The target was a putative gamma-glutamylcyclotransferase from Frankia.

Target sequence: MRNRRYGAPMSRSAAERRPPVPADGPGPLLFVYGTLMFPEVVSTLIGRVPPMESAAAPGWRAARLRDRLYPGLVRRVARDEAPAAGRVLVGLDPRERAVLDAFEGSAYEAGPLVLADGRPAAAYLWLDVAEVTAEDWDARAFADRHLGDYVQRCAAWRARLADPVP

Starting minibinder sequence: MSEEFKKKIRELAEKAKKRYEEAKKNGGSKKKQRKYKFVIDLFDNVEDSADLAKSEEFLKQYFEFFINYVEKVLS

In silico complex, binder last:
């Protein structure tokens, strides 16, 4: 039986569920490596599927998190290990980006990295090292076993926003 | 990496260490301590990230984002 930590990294307090405030201007590229790689998840959250470019983040790994269905992006110790595979979301407007930031909540920081193609980007970096396991997150297993239910949870979260505009 | 960016990064590293030690001393929230520790650890990775940037323009963008990110966390 799932507990609520298997859902999404969603805000859980009233303060954390406040409507997102649009950013003042275009932000950096957004690299996604976990559940936001799936078009079904993104379209549920922002109302459309933006263009997605394949990308990779050297020096990082998408780690399986203890008792969670979603991963965290954390630093790799050895530089010669495989980069974290993911996507760049292209053409997000400030309101769409604010929705994604609110969805990821306070467990992540949208912080800096450099992609394998040399471009700087923001990524949702995982803060709580105590929750990080030694295993890499398995996107295919997630899609096979959990994606459908996860999308329903994303839809429920989206419906609870005070101003659910995409 | 320009000397201006290097100086700013050094200043932010010292500020982050000070904030972390203050949070530990005052028995502050574990979440705040983790956030400051995380930021401190990012400084260890700046040189590797800078080496990945394929152009002077990308390198400048990375440093500006890195500095802005750290300043936001420490605000």
């Amino acid at each position: 039986m799932r507990n609520r930590r298997y859902g999404a990294p969603m805000s859980r307090s009233a303060a954390e569920r406040r409507p997102p405030v649009p950013a003042d201007g275009p932000g950096p590229l957004l690299f996604v490596y976990g559940t936001l790689m799936f078009p079904e998840v993104v379209s549920t959250l922002i109302g459309r599927v933006p263009p997605m470019e394949s990308a990779a983040a050297p020096g990082w790994r998408a780690a399986r998190l203890r008792d969670r269905l979603y991963p965290g992006l954390v630093r790799r110790v050895a530089r010669d290990e495989a980069p974290a595979a993911g996507r760049v979301l292209v053409g997000l407007d400030p309101r769409e980006r604010a929705v994604l930031d609110a969805f990821e909540g306070s467990a992540y920081e949208a912080g800096p990295l450099v992609l394998a193609d040399g471009r700087p980007a923001a990524a949702y970096l995982w803060l709580d090292v105590a929750e990080v396991t030694a295993e890499d997150w398995d996107a295919r297993a997630f899609a096979d076993r959990h994606l459908g239910d996860y999308v329903q949870r994303c839809a429920a979260w989206r419906a609870r926003l005070a101003d659910p505009v995409p | 990496m320009s000397e201006e960016f290097k100086k700013k990064i050094r200043e932010l590293a010292e500020k982050a260490k000070k904030r972390y030690e203050e949070a530990k001393k005052n028995g502050g929230s574990k979440k705040k301590q983790r956030k400051y520790k995380f930021v401190i650890d990012l400084f260890d990775n700046v040189e590797d990230s800078a080496d990945l940037a394929k152009s002077e323009e990308f390198l400048k963008q990375y440093f500006e984002f890195f500095i802005n990110y750290v300043e936001k966390v420490l605000s």

All structures and outcomes here were predicted rather than measured, and real binding may differ.

## Mutant 1

With L to K at position 52 and F to K at position 58, the modelled complex seemed far more loosely bound than with the starting design, the first incumbent. Binder K52 kept leucine's contacts with target P58 and V114, while K58 retained target R119 and P120 but lost G118. Charges beside these nonpolar side chains and the positive R119 were plausibly costly.

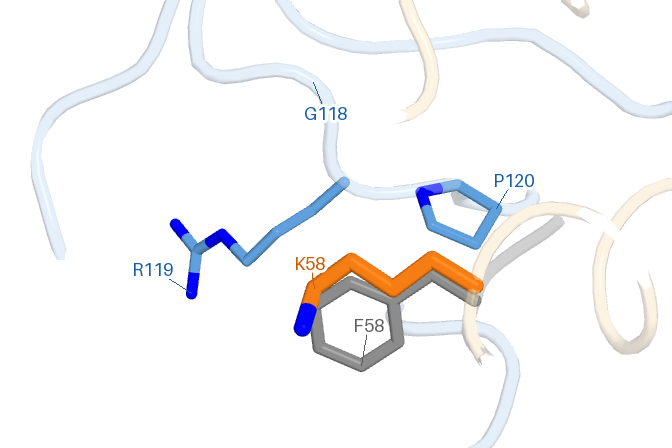
F to K at position 58 beside target G118, R119 and P120 (blue), with the old side chain gray, the new one orange and the old binder overlaid on the new pose. Here and below, any dashes link polar atoms that lie close in one sampled model; only those that persist from model to model count as bonds in the text.

## Mutant 2

The mutant with D to S at position 48 and A to K at position 53 performed far worse than the incumbent in prediction. Binder D48 had only grazed target R79, and A53 target V114 and G118. The mutant could not be placed reliably, so crowding by the longer lysine was only a possibility.

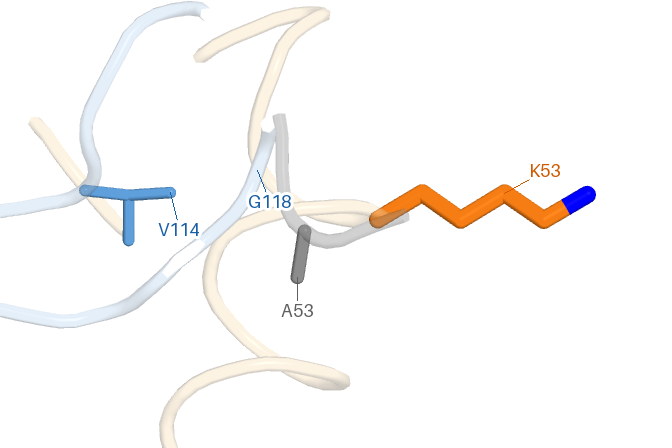
A to K at position 53, overlaid on the earlier pose near target V114 and G118.

## Mutant 3

N to R at position 45 with S to D at position 49 was predicted to leave the binder about as able to bind. Binder D49 formed a salt bridge with target R75. Binder R45 hydrogen-bonded to the backbone of target R76 but, unlike asparagine, put a positive charge beside R75, perhaps cancelling the gains.

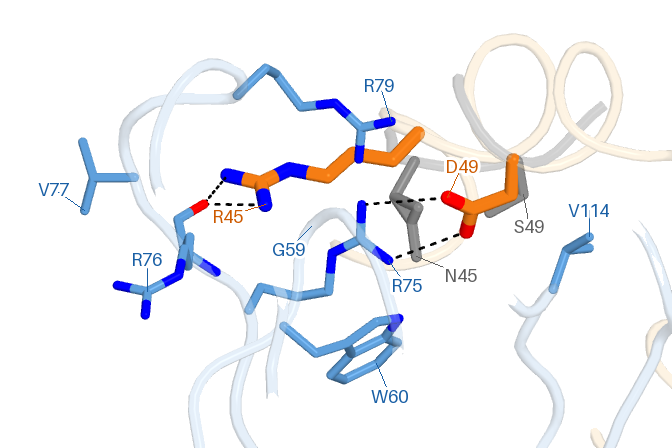
N to R at position 45 and S to D at position 49, near target W60, R75 and R76.

## Mutant 4

Engineered into the incumbent, K to R at position 60 preserved predicted binding. Both side chains are positive, and neither made lasting contact with the target.

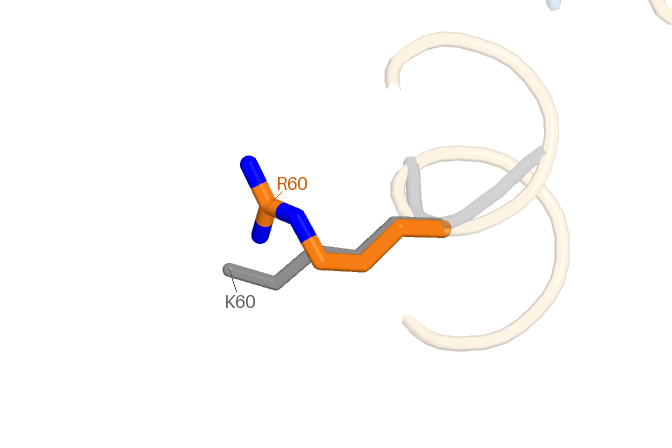
K to R at position 60, with no target residue close enough to draw.

## Mutant 5

Following R to Y at position 34 and D to E at position 48, computed binding was essentially unaltered. Binder Y34 lay against target D128 as arginine had, and E48 gave up only a marginal contact with target R79.

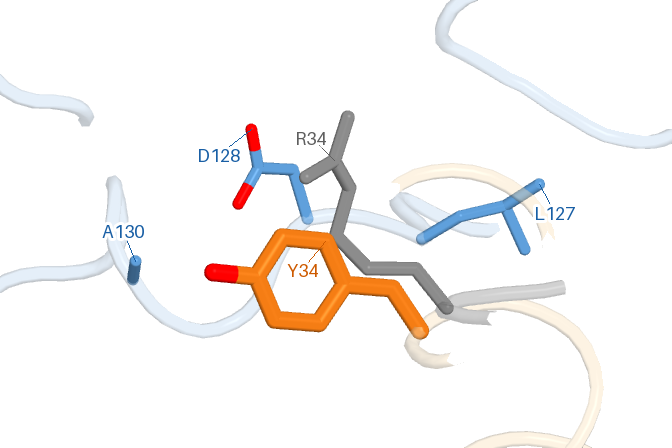
R to Y at position 34, with target L127, D128 and A130.

## Mutant 6

With K to R at position 60 and F to W at position 65, the modelled complex seemed far more loosely bound. Binder F65, on helix 3, had nestled among target P28, G111, P112, A121 and A122. Tryptophan lost A121, and binder K35 lost its salt bridge to target E109. Since the mutation at 60 was neutral alone, the larger ring was the likely cause.

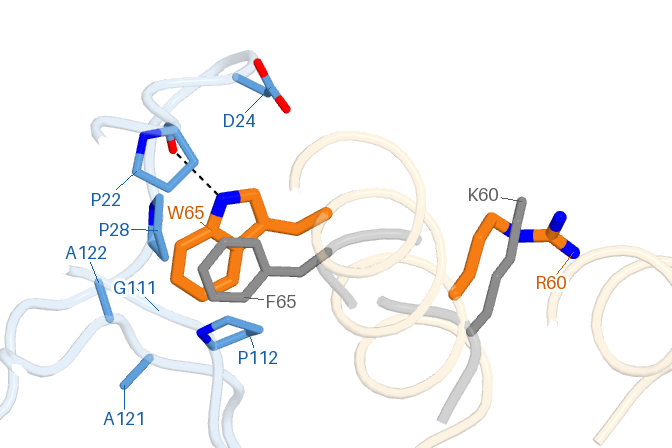
F to W at position 65 and K to R at position 60, with target P28, G111, P112, A121 and A122.

## Mutant 7

Against the target, F to Y at position 58 with Y to R at position 62 was predicted to perform far worse than the incumbent. Binder F58 had covered target G118, R119 and P120, and Y62 target P112, L113 and V114. No dependable pose emerged. Arginine may have suited that nonpolar strand poorly, but the two effects could not be separated.

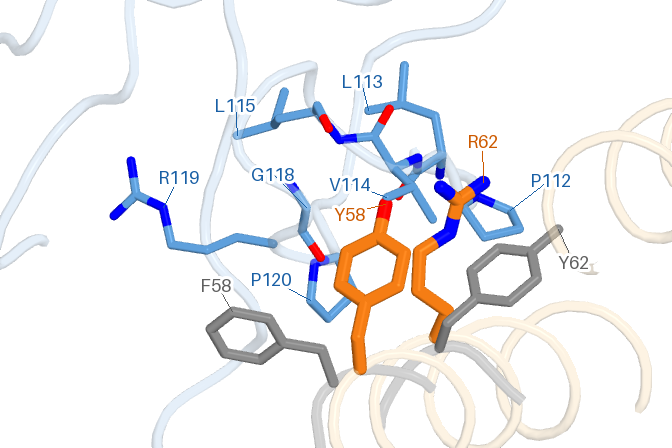
Y to R at position 62 and F to Y at position 58, overlaid on the earlier pose near target P112, V114 and P120.

## Mutant 8

N to Q at position 45 with F to W at position 65 was expected to leave the binder less able to bind. Binder residue 45 moved from target R75 to W60. Binder W65 exchanged target P28 and G111 for P26 and P120, and binder Y69 also lost G111. Tryptophan again appeared to unsettle the fit.

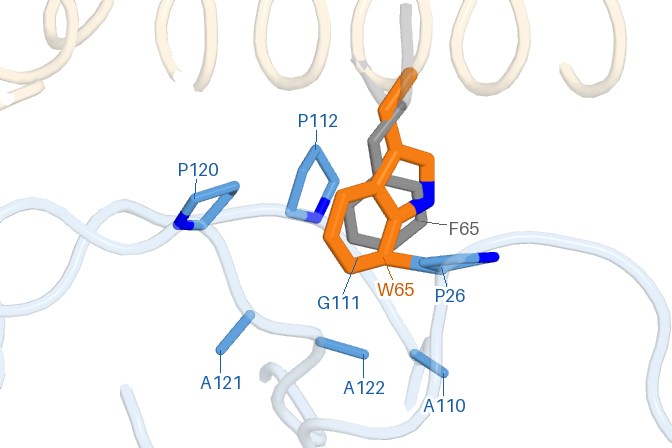
F to W at position 65, among target P26, P112, P120, A121 and A122.

## Mutant 9

Introduced into the incumbent, L to Q at position 52 and F to I at position 58 greatly loosened predicted binding. The new contacts were too uncertain to interpret. As in mutant 1, a polar residue replaced the leucine facing target P58 and V114, suggesting a need for hydrophobic packing, although position 58 changed both times.

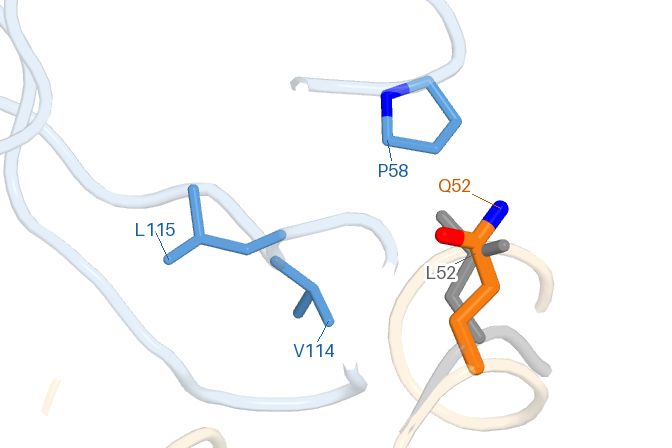
L to Q at position 52, with target P58, V114 and L115.

## Mutant 10

Following K to H at position 31, predicted binding was enhanced. Binder K31, on helix 2, had scarcely reached target S106, whereas histidine rested against it. A compact ring may settle on this loop more readily than a flexible lysine. This mutant became the incumbent.

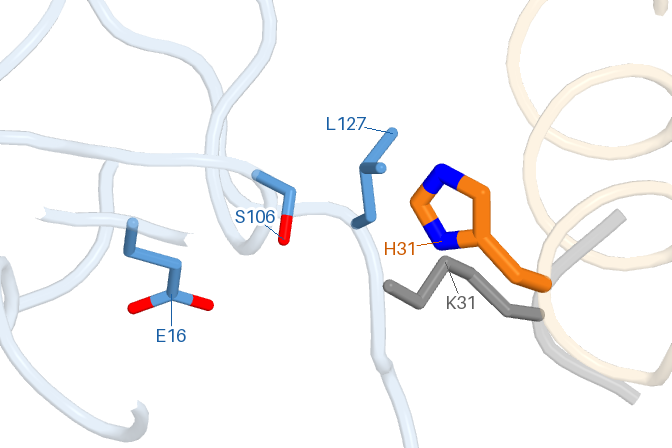
K to H at position 31, with target E16, S106 and L127.

## Mutant 11

With N to Q at position 45 and F to N at position 58, the modelled complex seemed more tightly bound. Binder Q45 kept the hydrogen bond to target R75. Binder N58 lost target R119 but hydrogen-bonded to the G118 backbone, which a phenyl ring cannot do.

Elsewhere, binder D48 gained a salt bridge to target R75, K54 bonded to the backbone of target A116, and Y62 traded target L113 for P120. The added polar contacts plausibly helped, though neither mutation was tested alone. Both were carried forward.

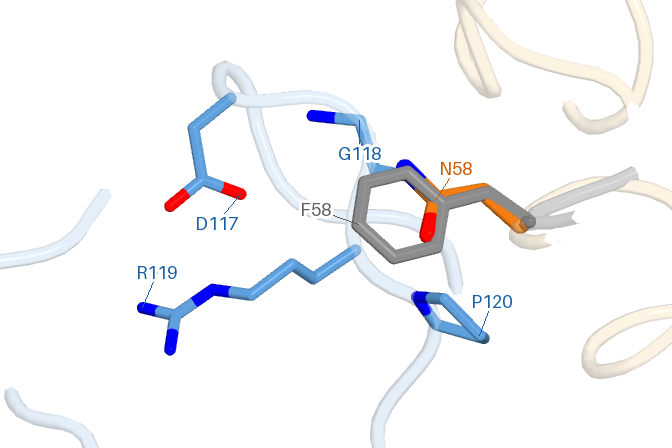
F to N at position 58, beside target D117, G118, R119 and P120.

## Mutant 12

The mutant with F to Y at position 38 performed worse than the incumbent in prediction. The ring stayed on target L125 and L127 but exchanged E109 for W60. Binder Y69 lost its hydrogen bond to target E109, and D48 its salt bridge to target R75. Accommodating the hydroxyl may have shifted the interface.

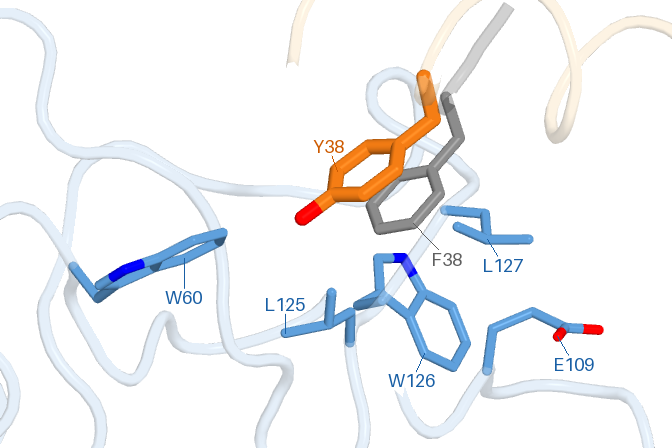
F to Y at position 38, with target W60, E109, L125 and L127.

## Mutant 13

F to L at position 38 with F to Y at position 63 was predicted to leave the binder better able to bind. Binder L38 kept target E109, L125 and L127, while position 63 stayed off the interface. Binder K35, L42 and S49 gained contacts with target L127, L125 and V114, respectively, although binder D48 lost its salt bridge. The smaller leucine may have let helix 2 settle closer, but Y63 could also have contributed. Both mutations entered the incumbent.

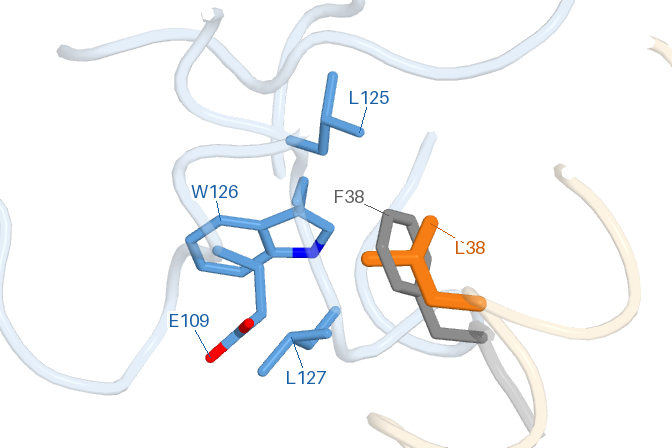
F to L at position 38, with target E109, L125 and L127.

## Mutant 14

Built into the incumbent, K to R at position 15 and E to N at position 64 preserved computed binding. Neither position, on helices 1 and 3 respectively, engaged the target consistently before or after.

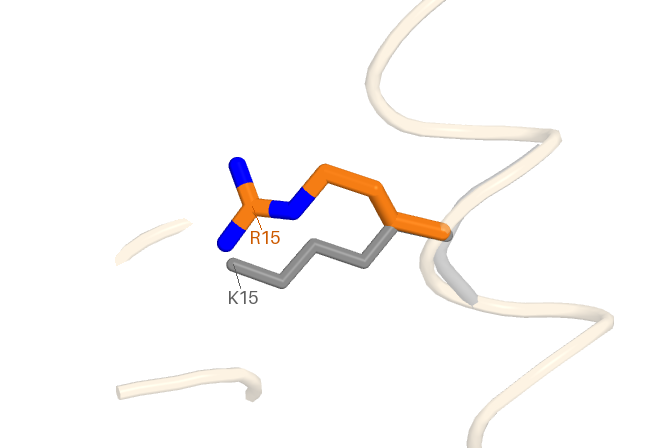
K to R at position 15, with no target residue near enough to show.

## Mutant 15

Following K to Y at position 54, predicted binding was little changed. K54, in a binder loop, had bonded to the backbone of target A116 and touched D117 and G118. Tyrosine kept none of this, so the contacts did not explain the tolerance. The incumbent stood.

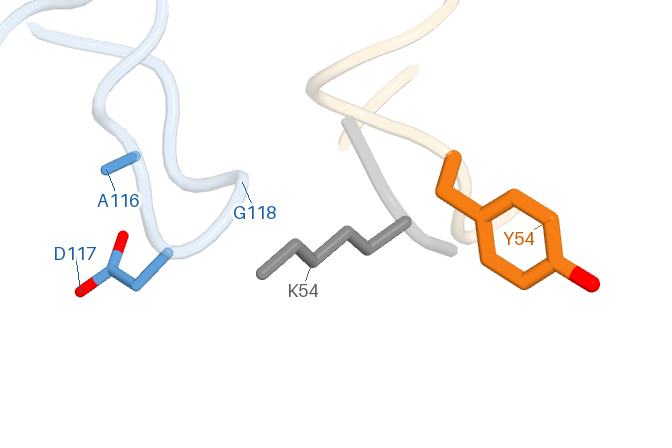
K to Y at position 54, with target A116, D117 and G118.

## Mutant 16

With Q to D at position 45 and Y to F at position 69, the modelled complex seemed about as tightly bound. Binder D45 formed salt bridges with target R75 and R79. Binder F69 added target A110 to its packing but lost the hydrogen bond to E109, and binder K35, L42 and S49 lost some packing. Gains and losses may have balanced, and neither mutation was kept.

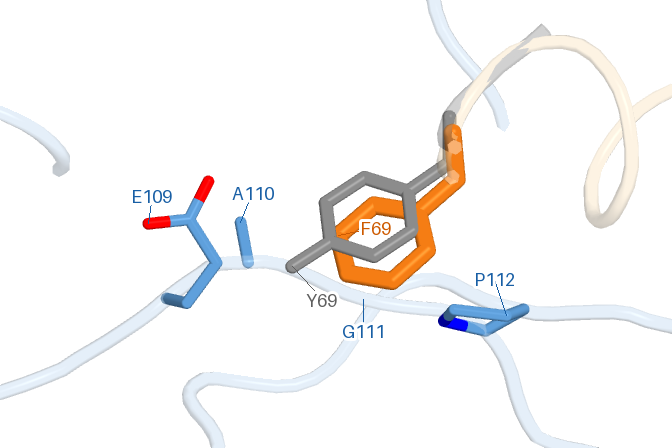
Y to F at position 69, with target E109, A110, G111 and P112.

## The resulting design

Mutant 13 was the best overall, with far better predicted binding than the start. It carried H31, L38, Q45, N58 and Y63.

Final sequence: MSEEFKKKIRELAEKAKKRYEEAKKNGGSKHKQRKYKLVIDLFDQVEDSADLAKSEENLKQYYEFFINYVEKVLS

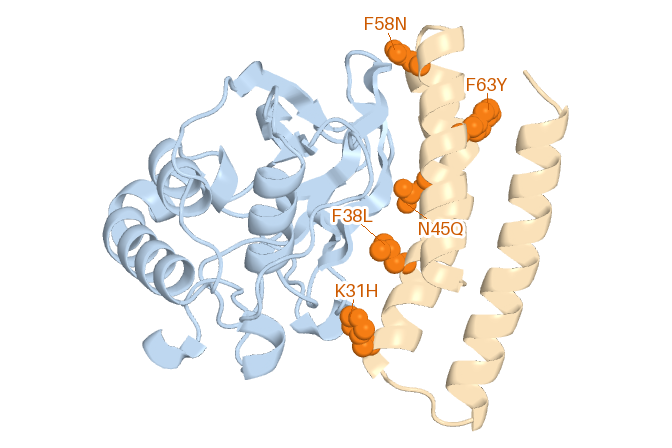
The final complex, with the target pale blue, the binder pale orange and side chains differing from the start as orange spheres.

The predictions favored hydrophobic packing from helices 2 and 3. Binder L38 and L42 met target L125, L52 and Y62 met target V114, and F65, F66 and Y69 gathered around target P112. Around this core they favored polar residues: binder H31 against target S106, N58 bonding to the target G118 backbone, and Q45 beside target R75. Binder R34 and K35 paired with target D128 and E109, although position 34, like 45 and 54, tolerated substitution.

The predictions disfavored extra bulk in the core, namely tyrosine at 38 and probably tryptophan at 65. With less certainty, because the mutations came in pairs, they also argued against polar or charged residues at 52, lysine at 53 and arginine at 62.